Interviewer: The target is an archaeal protein of the MoaD/ThiS family, and the binder is a nanobody, numbered sequentially along its chain.

Target: MQARIVLKMPSGETRELIVKEYGKTIEDILVENNIAPDSVVILKDGKPIPVTEKINDGDSIIAIVAFSGG

Starting binder: QVQLQESGGGLVQPGGSLRLSCAASGDISGALVLGWYRQAPGHQRELVAVKRAAQPEKYTESVKGRFTISRDNARKMVYLQMNSLKPEDTAVYYCNAKIRILVGGEPDAENYWGQGTQVTVSS

The predicted pose of the binder on its target:
């Protein structure tokens, strides 16, 4: 399995997270990478979805970081 | 493109209530993020409340249970209901919107801020 999450940071920087494990939610991946799930908006095919959605094989997901903890 | 204008600030006693309004010049029904921030003198601007598409609302800890963010898409309004106000809530409050755009065919967001409205909580 392979999917990706592209993070759009408030700075304008992008980061790419590659997902190879089955059964992970978007939230699981974010937590594993020290990204607060409550700080993001998730888009799949241009459509907002919850962080609790499971990641499927071949998914390409955009995560827009809505705020930093500052 | 989108202009945001806050109103409803003022002077209020501790324990009082205020409702802040944010008027948008354009459609906000598809906004990815709508939020309120505040900045007190000598402090960094901090998140107060935010509505995100397809996510639970988030509030900073010090306002949970006292403040409520809401929106009225037909009127292009975002609101912040502030109850049980404390002197520590004194700040300029800013409305924020992140509106969906495409950058090179990829989804992204453009960030808009209002000018701010002063809230002063004092006896």
């Amino acid at each position: 399995m392979q999917a990706r999450i592209v993070l759009k940071m408030p700075s304008g920087e992008t980061r790419e997270l590659i997902v190879k494990e089955y059964g992970k939610t978007i939230e699981d991946i974010l937590v594993e990478n020290n990204i607060a799930p409550d700080s993001v908006v998730i888009l799949k095919d241009g459509k907002p979805i919850p962080v609790t959605e499971k990641i499927n094989d071949g998914d390409s997901i955009i995560a827009i970081v809505a705020f930093s903890g500052g | 493109q989108v202009q945001l204008q806050e109103s409803g600030g003022g002077l209020v006693q501790p324990g009082g209530s205020l409702r802040l309004s944010c008027a948008a010049s354009g459609d906000i029904s598809g906004a990815l993020v709508l939020g309120w921030y505040r900045q007190a003198p000598g402090h960094q601007r901090e998140l107060v409340a935010v509505k995100r598409a397809a996510q639970p609302e988030k509030y900073t800890e010090s306002v949970k249970g006292r403040f409520t963010i809401s929106r009225d898409n037909a009127r292009k309004m975002v609101y912040l209901q502030m109850n049980s106000l404390k002197p520590e809530d004194t700040a300029v409050y800013y409305c924020n919107a992140k509106i969906r755009i495409l950058v090179g065919g990829e989804p992204d967001a453009e960030n808009y801020w209002g000018q701010g409205t002063q809230v002063t909580v004092s006896s």

What is the site like?

Designer: It includes hydrophobic strand residues such as V41, L43 and I64, a short helix bearing the acidic D38, and loops carrying G46, P48 and F67. The structures, and every judgment of whether binding rises, falls or holds, are computed rather than measured. Each design is compared with the baseline, the best so far.

Interviewer: Take Q to R at position 55, in CDR2, where glutamine touches the target's V51. Upgrade or downgrade?

Designer: A predicted downgrade. No reliable pose emerges, so the contacts cannot say why.

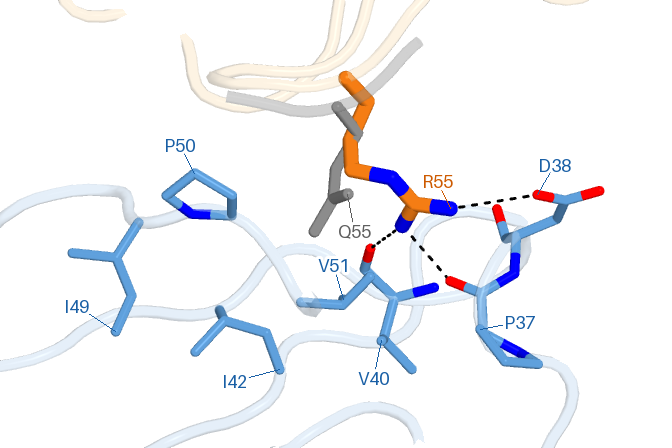
Q to R at position 55 near target D38, V40 and V51, with the old side chain gray, the new one orange and target residues blue. Here and below, any dashes link polar atoms that lie close in one sampled model; the text follows the consensus of the predictions, so the two can differ.

Interviewer: Verdict on K to F at position 98? This CDR3 lysine rests on the target's A66.

Designer: Beneficial, as modelled, and it becomes the baseline. The pose shifts, and the ring meets the target's K8, M9, P10 and I64. Binder L32 also reaches target I64, while binder A54 loses some contact. This largely nonpolar patch probably suits a ring better than a charge.

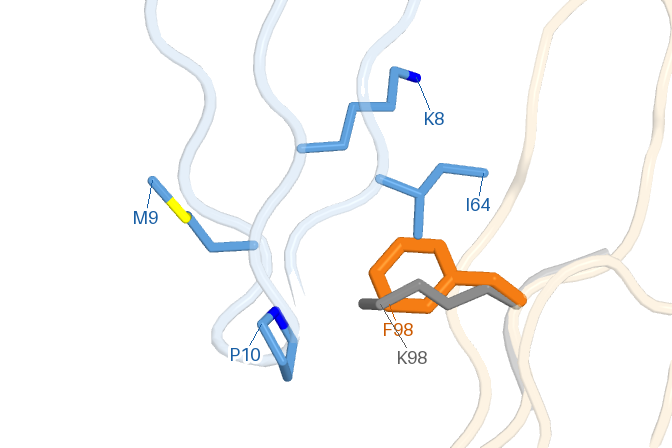
K to F at position 98 by target K8, M9, P10 and I64, with the old binder overlaid on the new pose.

Interviewer: F to Y at position 98, against that same patch: good idea or bad?

Designer: Bad idea; predicted binding drops, and the pose becomes uncertain. Tyrosine adds only a hydroxyl, which may lack room or a hydrogen-bond partner.

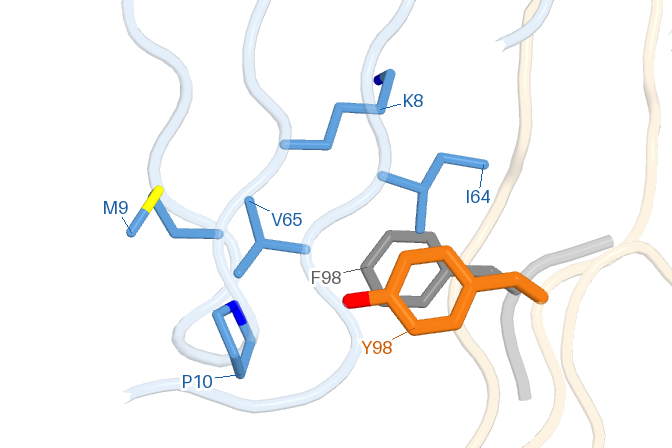
F to Y at position 98 near target K8, M9, P10 and I64.

Interviewer: Consider V to H at position 33 with R to H at position 52. The CDR1 valine touches target V41 and I64; the CDR2 arginine touches V41 and hydrogen-bonds to D38's backbone. Any cost?

Designer: Yes, a large predicted loss, with no dependable pose. Polar rings may fit this greasy surface poorly, though neither swap can be singled out.

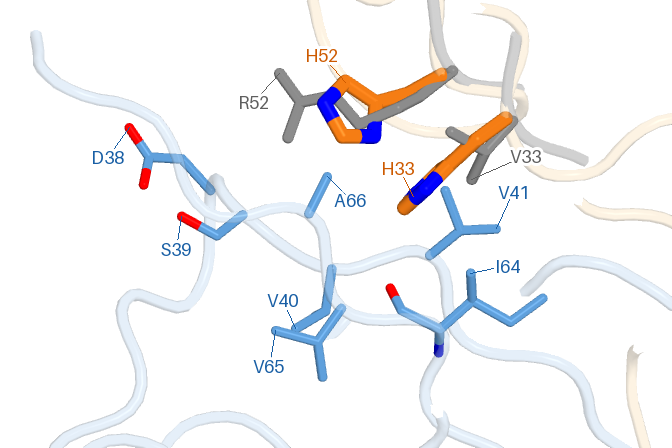
V to H at position 33 and R to H at position 52, overlaid on the earlier pose near target D38, V41 and I64.

Interviewer: What about A to F at position 53 and P to F at position 107? The CDR2 alanine touches target P48, the CDR3 proline D45 and G46. Up or down?

Designer: A sideways move in the prediction, so the baseline stays. In a shifted pose, binder F53 adds target I49, while F107 keeps only G46. Binder L32 leaves target L43 and I64, so gains and losses may cancel.

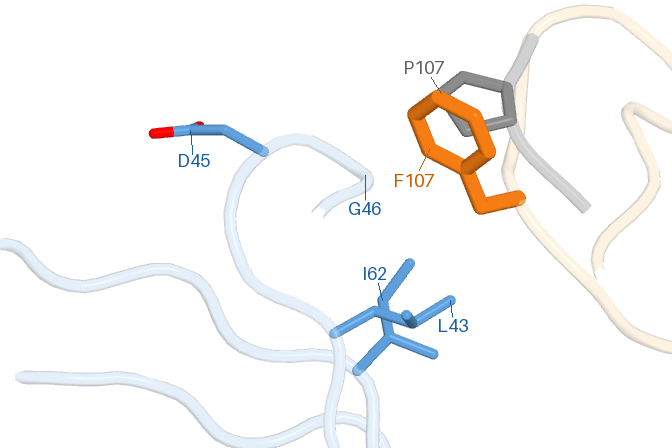
P to F at position 107 near target D45 and G46, with the old binder overlaid on the new pose.

Interviewer: Your verdict on A to V at both positions 53 and 109? The first touches target P48; the second, in CDR3, touches I64 and makes a backbone hydrogen bond with K8.

Designer: Computed to be beneficial, and both carry forward. Those contacts persist, and binder V109 adds target I62, although binder K58 loses its salt bridge to target D38. Modest extra bulk plausibly fills space against the strands, but the swaps share the credit.

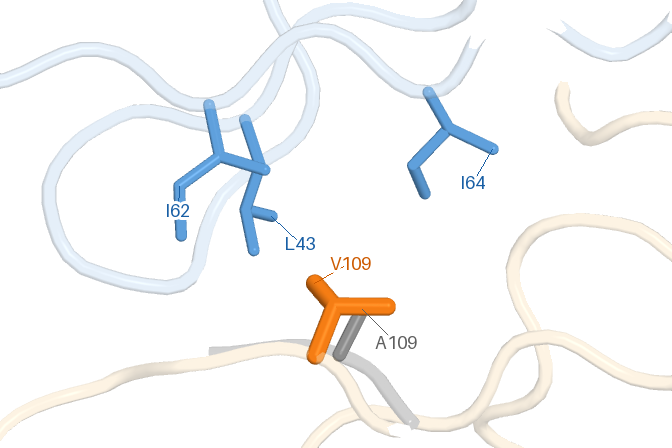
A to V at position 109 beside target L43, I62 and I64.

Interviewer: In CDR3, R to T at position 100 and N to W at position 111. The arginine touches target L43 and bonds to G46's backbone; the asparagine sits on P10 and bonds to the M9 and P10 backbone. Good idea?

Designer: Bad idea; expected binding falls sharply, and no convincing pose remains. Threonine may be too short, or tryptophan too bulky, to preserve those hydrogen bonds.

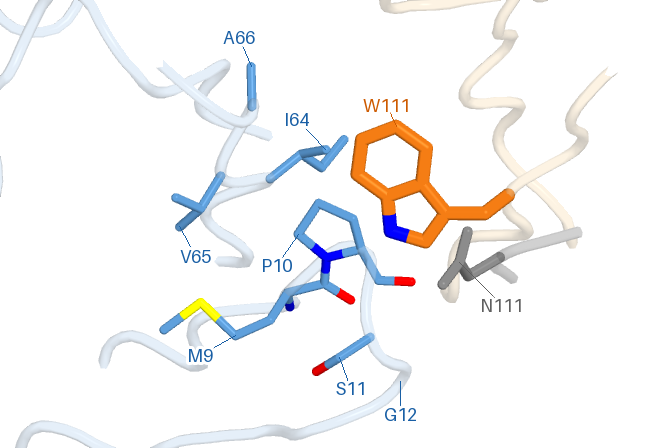
N to W at position 111 near target M9, P10 and S11.

Interviewer: On this baseline, binder Q55 hydrogen-bonds to the target's V40 backbone. Does Q to R at position 55 cost anything here?

Designer: No cost; predicted binding holds, and the baseline is unchanged. Arginine keeps that bond and touches target D38 without forming a salt bridge. The same swap hurt earlier, so its effect apparently depends on the surrounding interface.

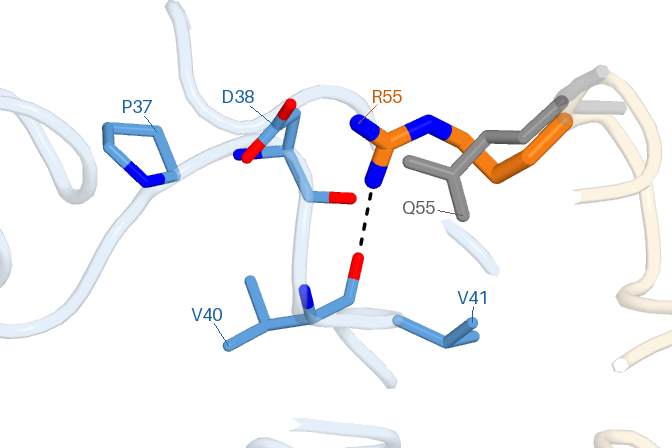
Q to R at position 55 beside target P37, D38 and V40.

Interviewer: Now V to Q at position 50 and F to E at position 98. The CDR2 valine contacts target F67, and the phenylalanine covers K8, M9, P10 and I64. Upgrade or downgrade?

Designer: A steep downgrade in the model, with no trustworthy pose. Both swaps put polar groups against nonpolar surface, where shedding water is probably costly.

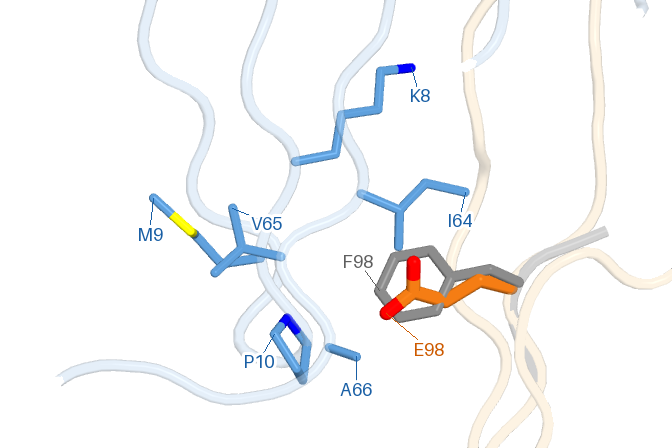
F to E at position 98, overlaid on the earlier pose near target K8, P10 and I64.

Interviewer: And the verdict on F to L at position 98 with V to A at position 109? The ring lies on that patch; the valine touches target I62 and I64 and bonds to K8.

Designer: Strongly detrimental, by prediction. The pose shifts, binder L98 meets only target A66, and A109 keeps only I64. The smaller side chains probably leave the interface underfilled.

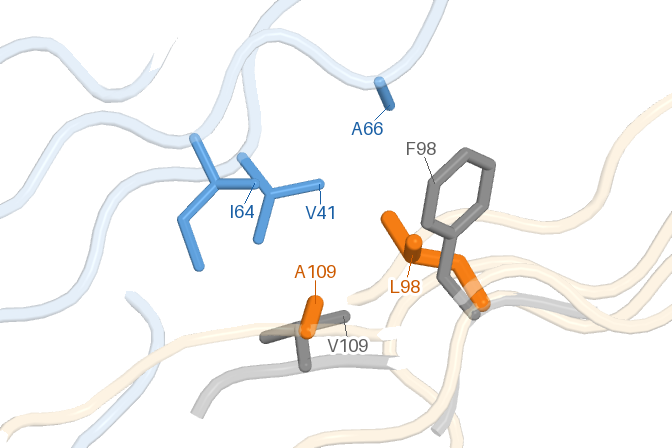
F to L at position 98 and V to A at position 109 near target I64 and A66, with the old binder overlaid on the new pose.

Interviewer: Take R to M at position 52, K to R at position 58 and P to D at position 107. Binder R52 bonds to target D38's backbone and touches V41 and F67; K58, in CDR2, touches F67; P107 touches D45 and G46. Good or bad idea?

Designer: Good idea; predicted affinity rises, making this the baseline. Binder M52 lies against target S39, V41, A66 and F67, R58 forms a salt bridge with D38, and D107 bonds to G46's backbone. Methionine may suit the nonpolar surface while arginine pairs with the acid, but no swap is isolated.

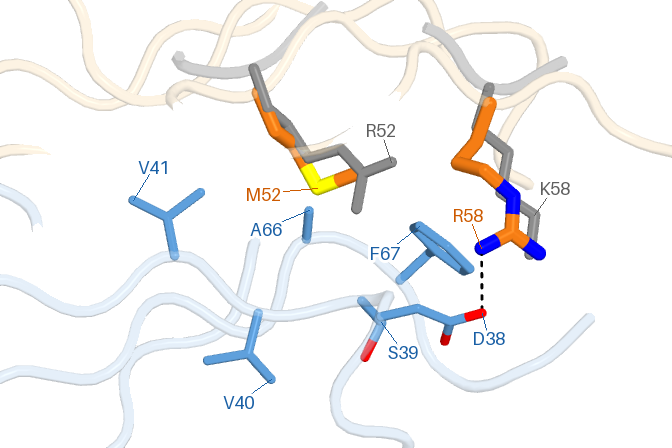
R to M at position 52 and K to R at position 58 near target D38, V41 and F67.

Interviewer: Do we pay anything for L to Y at position 32 and D to N at position 107? The CDR1 leucine touches target I64, and the aspartate bonds to G46's backbone.

Designer: No, the model gains binding, and both join the baseline. Binder Y32 spans target L43 and I64 and bonds to G46's backbone. Binder N107 bonds to target D45's backbone and touches D45 and G46. Tyrosine offers packing plus a polar tip, and asparagine may relieve repulsion near D45.

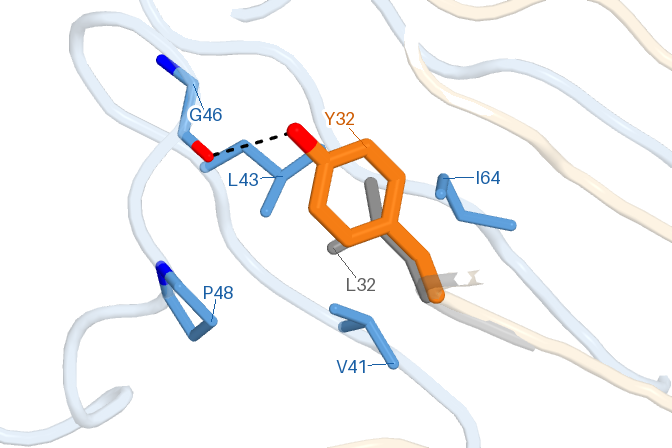
L to Y at position 32 beside target L43, G46 and I64.

Interviewer: Consider V to Y at position 33 and R to F at position 58. The valine touches target I64; the arginine pairs with D38 and touches F67. Up or down?

Designer: A major predicted downgrade. Binder Y33 adds target K8, but F58 cannot make the salt bridge. The pose shifts, and binder Y32 and Y37 lose their hydrogen bonds to target G46 and A66. Crowding, the lost charge or both may be responsible.

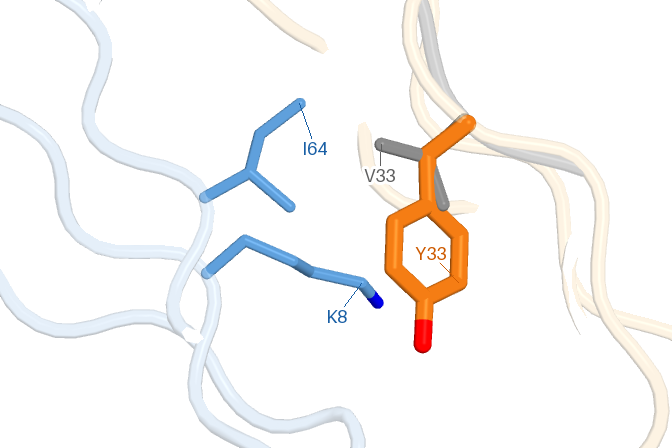
V to Y at position 33 near target K8 and I64, with the old binder overlaid on the new pose.

Interviewer: Verdict on Y to W at position 32 and Q to N at position 55? The tyrosine spans target L43 and I64 and bonds to G46; the glutamine touches D38 and bonds to the P37 and V40 backbone.

Designer: Detrimental, as computed. Binder W32 packs more widely, reaching target P48, but loses the G46 bond. The shorter N55 keeps only the V40 bond, and binder N107 leaves target D45. Extra packing seemingly cannot replace those hydrogen bonds.

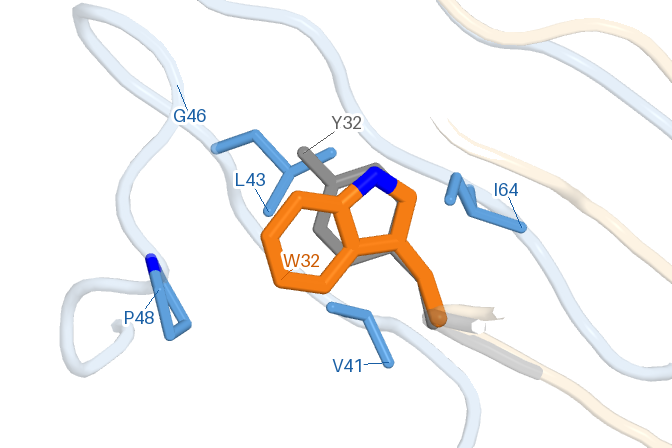
Y to W at position 32 near target L43, G46, P48 and I64.

Interviewer: Y to G at position 32 alone, where tyrosine meets target L43, I64 and G46: good idea?

Designer: Bad idea; modelled binding drops. Glycine only grazes target V41 and I64. Binder R100 picks up L43 and a G46 bond, evidently without compensating. This single swap suggests the tyrosine itself contributes.

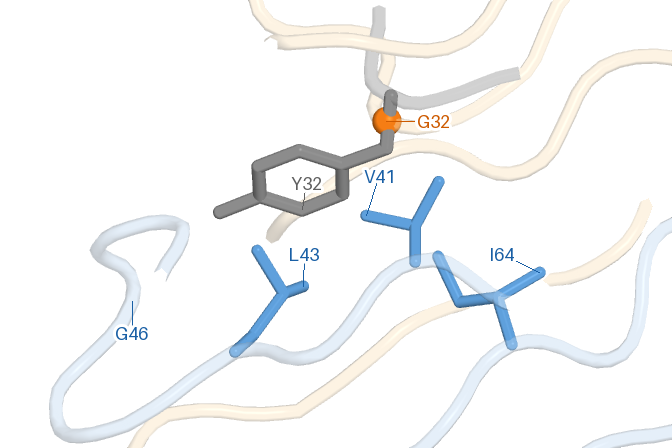
Y to G at position 32 near target V41, L43, G46 and I64.

Interviewer: Is there a cost to Y to L at position 32 with F to L at position 98? The tyrosine covers target L43 and I64 and bonds to G46; the phenylalanine covers K8, M9, P10 and I64.

Designer: Yes, a heavy predicted loss. Binder L32 touches target V41 and L43 without the hydrogen bond, and L98 again meets only A66. Both leave I64, suggesting that leucines cannot cover what the rings do.

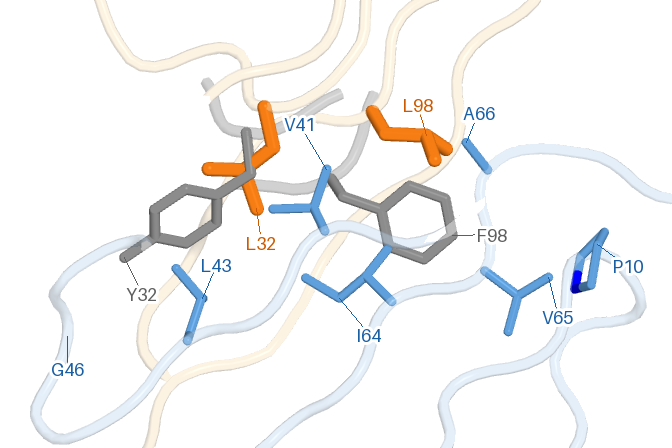
Y to L at position 32 and F to L at position 98 near target P10, L43, I64 and A66.

Interviewer: Take Y to L at position 32 with V to A at position 109. The tyrosine has those same contacts, and the valine touches target I62 and I64 and bonds to K8. Upgrade or downgrade?

Designer: A large downgrade in predicted binding. Binder L32 keeps its packing but loses the G46 bond, A109 loses target I62, and N107 loses its bond to D45. These changes look modest for such a drop, so contacts explain it only partly.

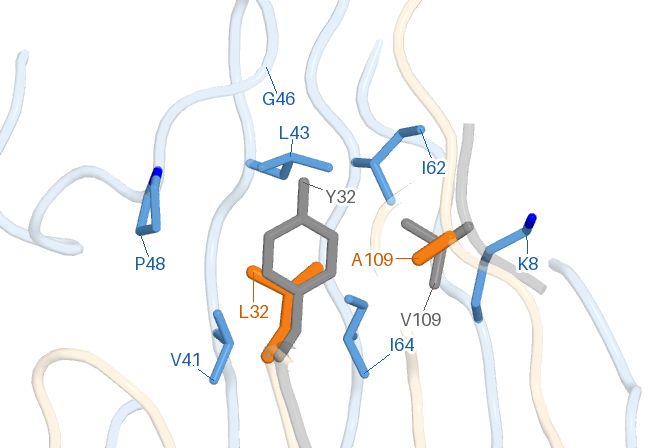
Y to L at position 32 and V to A at position 109 near target L43, G46, I62 and I64.

Interviewer: Which design is best overall?

Designer: The baseline carrying Y32, M52, V53, R58, F98, N107 and V109. It is predicted to bind far better than the start, with a confidently modelled interface.

Its sequence: QVQLQESGGGLVQPGGSLRLSCAASGDISGAYVLGWYRQAPGHQRELVAVKMVAQPERYTESVKGRFTISRDNARKMVYLQMNSLKPEDTAVYYCNAFIRILVGGENDVENYWGQGTQVTVSS

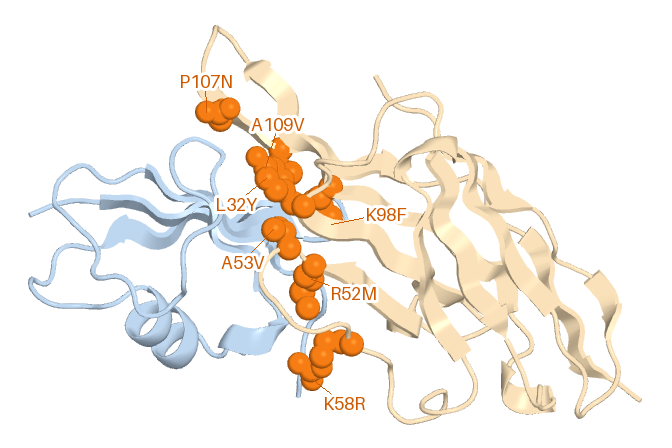
The final complex, with the target pale blue, the binder pale orange and side chains that differ from the start as orange spheres.

Interviewer: So what does this target want from a binder?

Designer: The predictions favor nonpolar cover around its I64: phenylalanine at binder position 98 reaching M9 and P10, tyrosine at 32 also bonding to G46, and valines at 33 and 109. Binder V50, M52 and V53 extend that cover over target F67, V41 and P48.

Around the edges, they favor well-placed polar groups: binder R58 pairing with target D38, and Q55, N107 and N111 bonding to exposed target backbone. Many of these preferences rest on combined swaps.

They argue against adding a hydroxyl at 98 or stripping the side chain at 32. With less certainty about which swap is responsible, they also disfavor charge or leucine at 98, alanine at 109, bulky rings at 33 or 111, and trading hydrogen bonds or the D38 salt bridge for bulk.